Mutations in a minibinder against a Bacillus DUF2642 domain-containing protein

The target was a DUF2642 domain-containing protein from Bacillus.

Target sequence: MLHLQKYINQPVQVTLSGNLPFEGIMIDKGSDIIVLYDGEKYMYISSLHIQHLTPIIDSLQFDNLTIPESLLPQDMISTESTISLRKTLQVAKGQFIELALSYEHFLHGYVTHIMNDYFVFLSPVYQTLYIPFHHVKYLIPYKEAETPYGLEREKLSPAPSKLTLARTFSEQIKKLKQQIILLDLGATNYKIGKLVEVTDNQIELITARNQHFHFNLHHIKAIHFPYQNHK

Starting binder sequence: NERYLKLAEETEKEAIKAGLFRAWIQLESEYQDKYIDIEEDYEEALEEGDEDEAEEEFEERLEELLEEFRREFKKLQ

Structure prediction before any mutation:
Amino acid sequence: MLHLQKYINQPVQVTLSGNLPFEGIMIDKGSDIIVLYDGEKYMYISSLHIQHLTPIIDSLQFDNLTIPESLLPQDMISTESTISLRKTLQVAKGQFIELALSYEHFLHGYVTHIMNDYFVFLSPVYQTLYIPFHHVKYLIPYKEAETPYGLEREKLSPAPSKLTLARTFSEQIKKLKQQIILLDLGATNYKIGKLVEVTDNQIELITARNQHFHFNLHHIKAIHFPYQNHK
Amino acid sequence: NERYLKLAEETEKEAIKAGLFRAWIQLESEYQDKYIDIEEDYEEALEEGDEDEAEEEFEERLEELLEEFRREFKKLQ
């Protein structure tokens, strides 16, 4: 196990996969997550995606920081000595967060449900998304009164889906068979299509031009589908 | 399952208006988990071939779950 305990309350630089640097005071660490505070925001970073960590030699920008209480709710159950990504997402339910997935996919919204190997995230842009835990790179909570996109909190209506939840990602995806879905926020044409087959480790889409594409389920970062808020 | 989803939608709208959305999410997550258990037990009972008994048990447990959810939600208000 890395001996990161000595960096608690110390300024560090953390570099994620894709060479994304983050700087801040290390507030806490856990089994699969670390917490940095940079004077403005708390950054909950998955250890899985950290390439390297180093102390900051010239730390004048961090010398005068007052570390406020966490923006996430306090754990009301008996104290666990170690935080984790799962526990952080659990505590963050209903709180607006910025969520970064592998390969520079960014979301703003909140967690609604946490299942066995995935969670449900509600975005004003994409509506309901199903996201496996292992693709989370980091999350950054919003301050208490802040909302994404300048939206009024009352207008962030949540009733997104008529689907009940399954305990696993693969079983949840099976509920979307024969519907048009979007993988990884639909950035490319081949990641948008009708879901025709689902196994425990692969899916098959038919794209708009009627091409068949097969995807490894483990490499899918997020799934959503259009028109979720029909009345 | 439509009855559970409708109750969740109704209480969610009330919670947003009352400023209780964060508390509502935690409560609804607990009851969603209980609903999944009821659904799994129903499917298992159908495989055993007692369709009428499975349906009766499902409806009874579902009604109890919905009543309990409404009671717990009222406690938040």

All structures and changes in binding described here were computed from predicted interfaces, and none was measured.

Round 1 mutated binder Ile25 to Val and Glu28 to Arg, both in helix 2. Ile25 had rested against target Lys93, Gly94, Tyr110 and Thr112, and Glu28 had hydrogen-bonded to target His113. The variant was predicted to engage the target less strongly than the starting design, which remained the parent sequence, the best so far. It could not be placed confidently on the target. Reduced packing or a lost hydrogen bond may have been responsible.

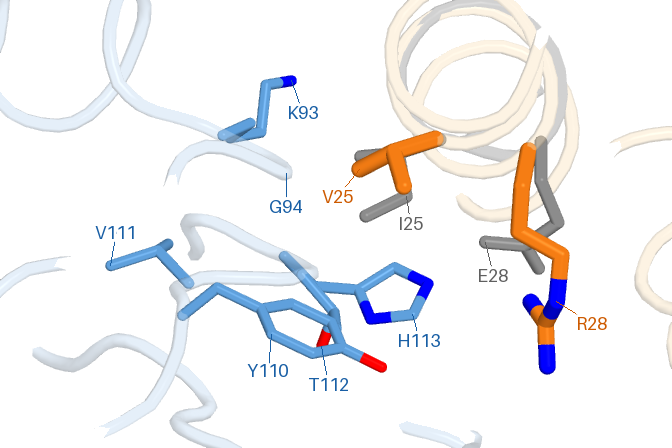
Binder Ile25 to Val and Glu28 to Arg near target Lys93, Tyr110, Thr112 and His113, with old side chains gray, new ones orange and target residues blue. The close-ups each come from a single predicted structure, whose polar contacts are dashed; the discussion ignores those that don't recur across predictions.

Round 2 changed binder Arg22 to Ser and Gln32 to Ile in helix 2. Arg22 had hydrogen-bonded to the backbone of target Lys93 and touched Gly94, while Gln32 lay against target His113 and Leu165. The pair left the modelled hold on the target looser and was dropped. No reliable bound arrangement emerged, so contacts could not explain the loss.

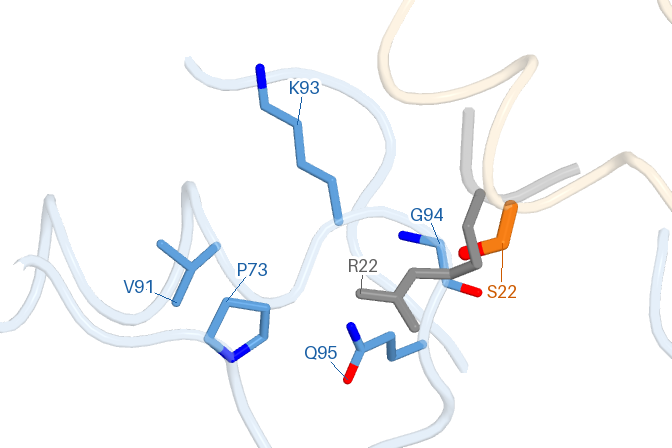
Binder Arg22 to Ser near target Pro73, Lys93 and Gly94.

Round 3 combined binder Gln32 to Leu with Ile36 to Asn, one helical turn along. Both old residues had touched target Leu165, with Gln32 also meeting target His113 and Ile36 target Arg167. According to the structural model, the mutations greatly decreased binding, and they were discarded. The binder's position was again uncertain. A polar amide may have been a poor substitute for isoleucine beside a leucine, though neither mutation was tested alone.

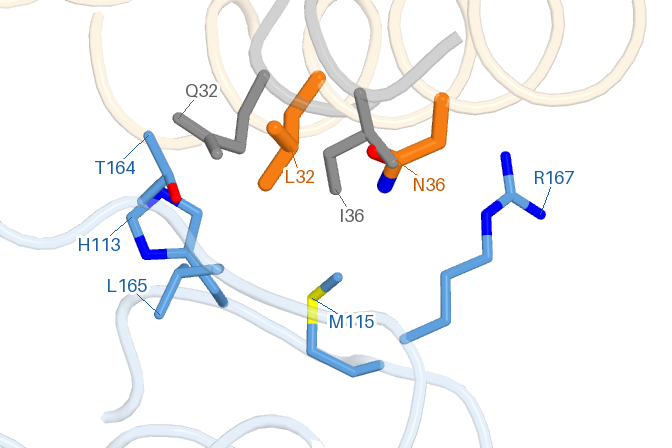
Binder Gln32 to Leu and Ile36 to Asn near target His113, Met115, Leu165 and Arg167.

Round 4 mutated binder Leu5 to Pro in helix 1 and Glu40 to Arg in helix 2. Leu5 had packed against target Lys162, Leu163 and Thr164, and Glu40 had formed a salt bridge with target Arg167. With both in place, predicted affinity was about the same, and the parent sequence was kept. Pro5 made no lasting contact, and Arg40 put a positive charge near target Arg167. New contacts, from binder Arg22 to target Gln95 and binder Ser29 to target Lys93, may have offset these apparent costs.

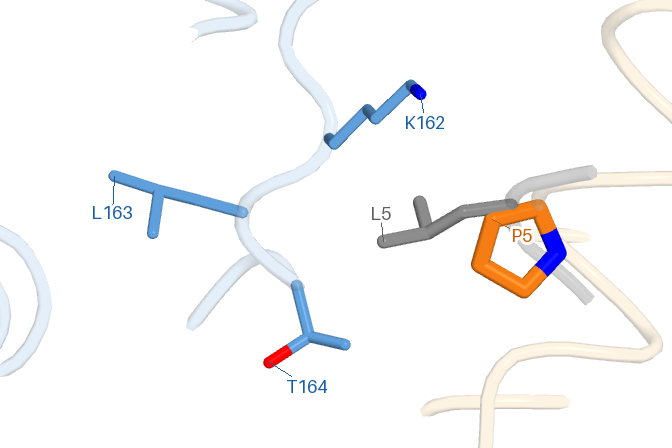
Binder Leu5 to Pro near target Lys162, Leu163 and Thr164.

Round 5 changed binder Glu12 to Tyr and Ile16 to Leu in helix 1. Glu12 had leaned on target Pro158, and Ile16 had only grazed target Glu154 and Pro158. The variant was predicted to engage the target far more strongly and became the parent sequence. Tyr12 hydrogen-bonded to the backbone of target Ser157 and packed against Ala159 and Pro160, while Leu16 met target Glu154. Binder Phe21 gained contact with target Ser157, binder Trp24 with target Pro160, and binder Gln32 bonded to the backbone of target Leu165. Tyrosine plausibly suited this loop because its ring can lie against proline while its hydroxyl reaches exposed backbone, but the gain belonged to the pair.

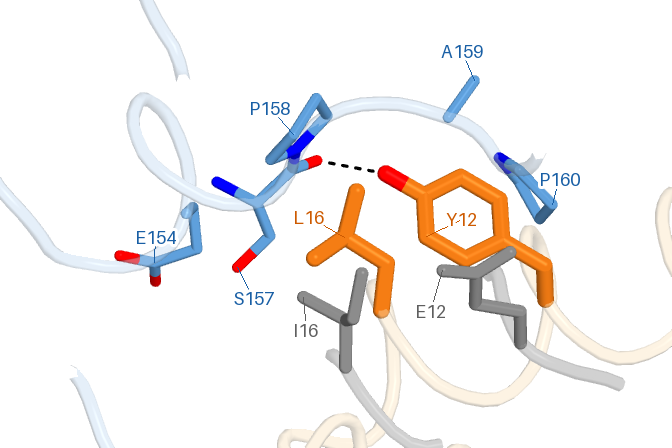
Binder Glu12 to Tyr and Ile16 to Leu near target Glu154 and Ser157 through Pro160.

Round 6 mutated binder Asn1 to Thr at the start of the chain and Tyr35 to Thr in helix 2. Tyr35 had rested on target Thr164, which Asn1 only brushed. The computed hold became much looser, and the pair was dropped. Thr1 stayed marginal, Thr35 made no stable contact, and binder Gln32 lost its backbone bond. Threonine was probably too short to replace the ring at position 35, although an effect at position 1 could not be excluded.

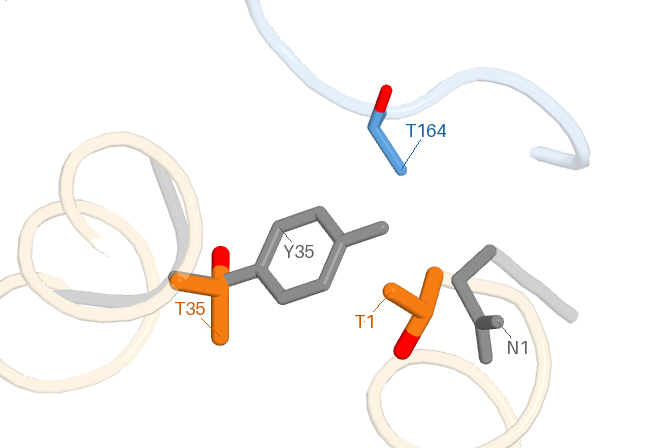
Binder Asn1 to Thr and Tyr35 to Thr near target Thr164.

Round 7 changed binder Leu5 to Ile, where leucine had touched target Lys162, Leu163 and Thr164. In the structural model this decreased binding, so leucine stayed. Ile5 kept target Lys162 and Thr164 but missed Leu163, and binder Gln32 again lost its backbone bond. Branching nearer the backbone may have fitted the loop less well. Lost packing alone was an incomplete explanation, since proline had been tolerated here alongside Glu40 to Arg.

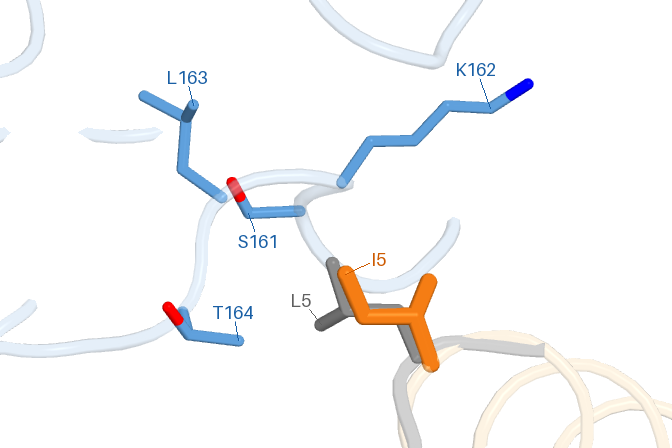
Binder Leu5 to Ile near target Ser161 through Thr164.

Round 8 paired binder Leu5 to Glu with Glu48 to Asn. Leu5 had lain along target Lys162 through Thr164, whereas Glu48, in helix 2, had no consistent target contact. Once both were in the sequence, expected affinity was lower, and neither was kept. Glu5 only skimmed target Lys162, forming no salt bridge despite the opposite charge. Binder Tyr12 gained packing, but Gln32 lost its backbone bond, suggesting a less favorable seating of the binder along the loop.

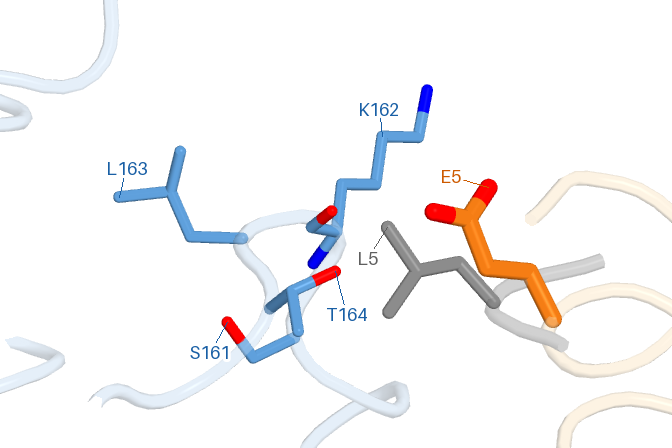
Binder Leu5 to Glu near target Ser161 through Thr164.

Round 9 mutated binder Arg22 to Leu. The arginine had touched target Pro73 and Gly94 and hydrogen-bonded to the backbone of Lys93. The variant was predicted to engage the target less strongly than the parent sequence and was set aside. Leu22 retained only target Gly94, and binder Leu5 lost contact with target Lys162. The site seemed to prefer a long polar side chain, consistent with the serine variant in round 2.

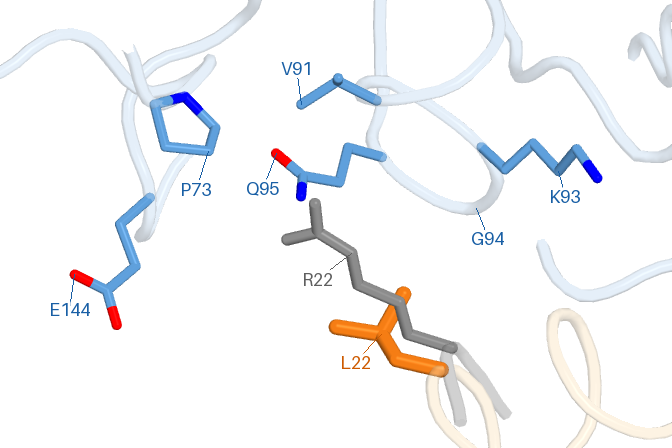
Binder Arg22 to Leu near target Pro73, Lys93, Gly94 and Glu144.

Round 10 changed binder Phe21 to Gln and Trp24 to Phe in helix 2. Phe21 had packed against target Tyr110 and Ser157, and Trp24 against target Pro160. The mutations loosened the modelled hold and were not carried forward. Gln21 hydrogen-bonded to target Ser157 but lost Tyr110, and Phe24 scarcely reached target Pro160. The new polar bond apparently did not repay the lost aromatic packing.

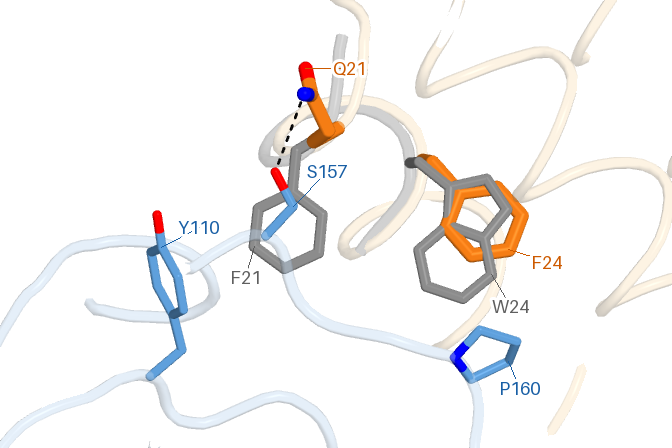
Binder Phe21 to Gln and Trp24 to Phe near target Tyr110, Ser157 and Pro160.

Round 11 mutated binder Asp37 to Pro in helix 2, where the aspartate had formed a salt bridge with target Arg167. The model indicated decreased binding, and the parent sequence stood. Pro37 hardly touched that arginine, and the salt bridge from binder Asp33 disappeared too. Proline lacks both a charge and a backbone amide hydrogen, so it may have disturbed the helix as well as the charge pairing.

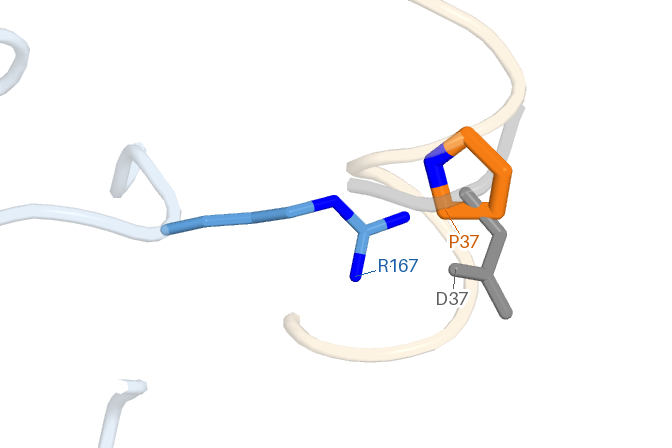
Binder Asp37 to Pro near target Arg167.

Round 12 combined binder Tyr12 to Leu with Asp33 to His. Tyr12 had contacted target Ser157, Ala159 and Pro160, and Asp33, in helix 2, had held target Arg167 through a salt bridge and a backbone hydrogen bond. With these mutations, predicted affinity was lower, and both were dropped. Leu12 touched only target Pro158, while His33 bonded to the backbone of target Ile114 and lay against Met115. These contacts probably compensated only partly for those lost.

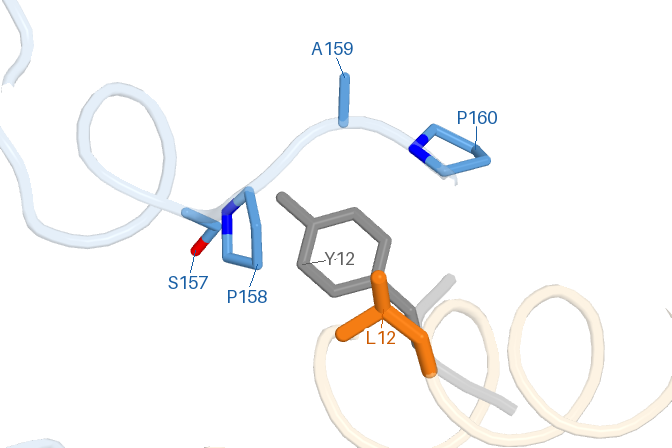
Binder Tyr12 to Leu near target Ser157 through Pro160.

Round 13 changed binder Asp33 to Gln, altering the same partner of target Arg167. This variant was predicted to engage the target far less strongly than the parent sequence and was discarded. Gln33 still hydrogen-bonded to the arginine but could not form a salt bridge, and binder Gln32 lost its backbone bond. Together with the histidine variant, this suggested that negative charge mattered at position 33.

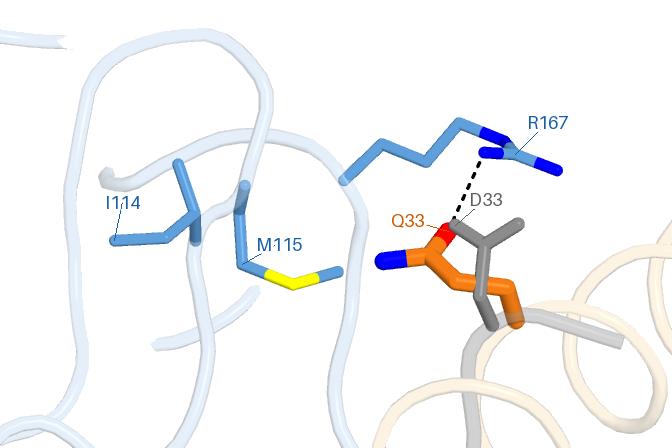
Binder Asp33 to Gln near target Ile114, Met115 and Arg167.

Round 14 mutated binder Gln26 to Arg in helix 2. The glutamine had rested on target Lys93 and hydrogen-bonded to its backbone. The mutation left the computed hold tighter and entered the parent sequence. Arg26 made the same contacts, and the differences lay elsewhere. Binder Arg22 exchanged its contacts with target Pro73 and Lys93 for a salt bridge to target Glu144, and binder Tyr12 added packing against target Pro158. The gain may therefore have come indirectly, through a repositioned neighbor.

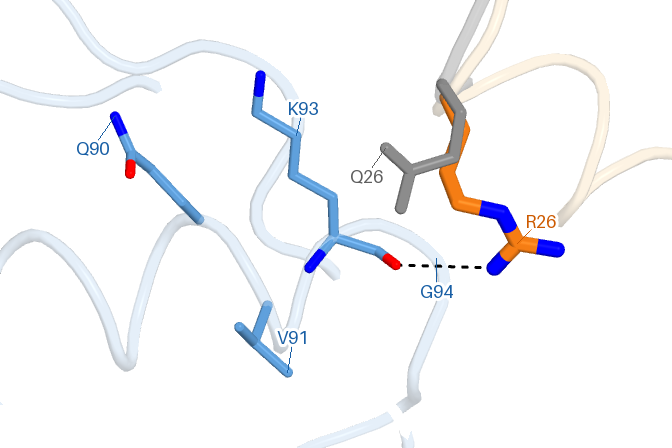
Binder Gln26 to Arg near target Gln90, Val91, Lys93 and Gly94.

Round 15 changed binder Leu16 to Gln. In the current parent sequence, the leucine only brushed target Ser157. According to the structural model, binding decreased sharply, and leucine was retained. Gln16 gained a hydrogen bond to the backbone of target Glu154, but the bond from binder Tyr12 to target Ala159 moved to Pro158, and binder Arg22 lost its salt bridge. Leucine's own slight contact did not explain so large an effect; it may have helped position nearby side chains.

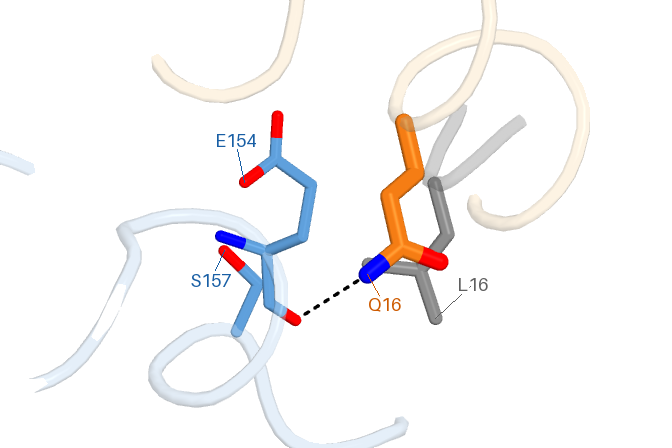
Binder Leu16 to Gln near target Glu154 and Ser157.

Round 16 mutated binder Leu16 to Thr and Glu28 to Ser. Leu16 had grazed target Ser157, and Glu28 had hydrogen-bonded to target His113. Once both were present, expected affinity was far lower, and the parent sequence was kept. Thr16 had no persistent contact, Ser28 scarcely reached the histidine, and binder Gln32 lost its backbone bond. A polar residue at 16, a short one at 28, or both could have caused the drop.

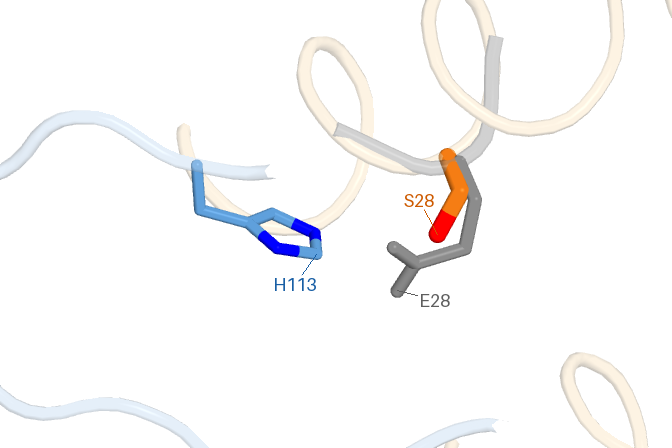
Binder Glu28 to Ser near target His113.

The best design came from round 14. It carried Glu12 to Tyr, Ile16 to Leu and Gln26 to Arg, and was predicted to bind far better than the start, with a confidently modelled interface.

Final binder sequence: NERYLKLAEETYKEALKAGLFRAWIRLESEYQDKYIDIEEDYEEALEEGDEDEAEEEFEERLEELLEEFRREFKKLQ

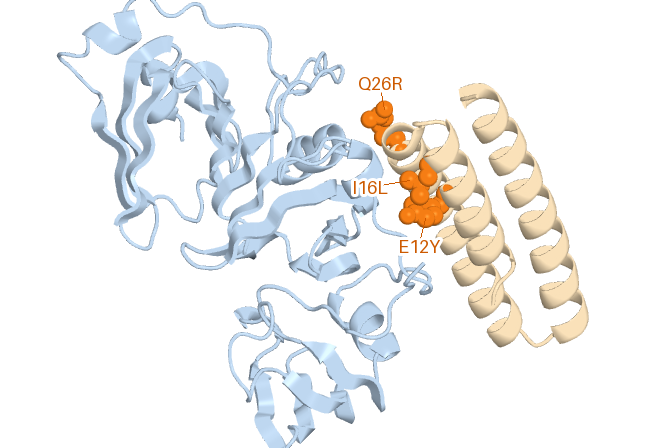
The whole final complex, with the target pale blue, the binder pale orange and the mutated side chains Tyr12, Leu16 and Arg26 as orange spheres.

The predictions favored aromatic side chains along the target loop from Ser157 to Pro160, supplied by binder Tyr12, Phe21 and Trp24, with leucine nearby at position 16. They favored arginine at binder positions 22 and 26, facing target Glu144 and Lys93, and aspartate at 33 and 37, facing target Arg167. Between these patches, binder Ile25 covered target Gly94, Tyr110 and Thr112, while binder Glu28, Ser29 and Gln32 provided hydrogen bonds. Binder Leu5, Tyr35 and Ile36 supplied bulky packing against target Lys162 through Leu165. Support for positions 12, 21, 24, 25, 28, 32, 35 and 36 came from paired mutations, and Ser29 was never varied.

The predictions disfavored neutralizing binder Asp33, placing proline at 37, making position 16 polar, shortening Arg22 and trimming the aromatic rings. A new hydrogen bond did not rescue predicted binding in variants that gave up a salt bridge or aromatic packing.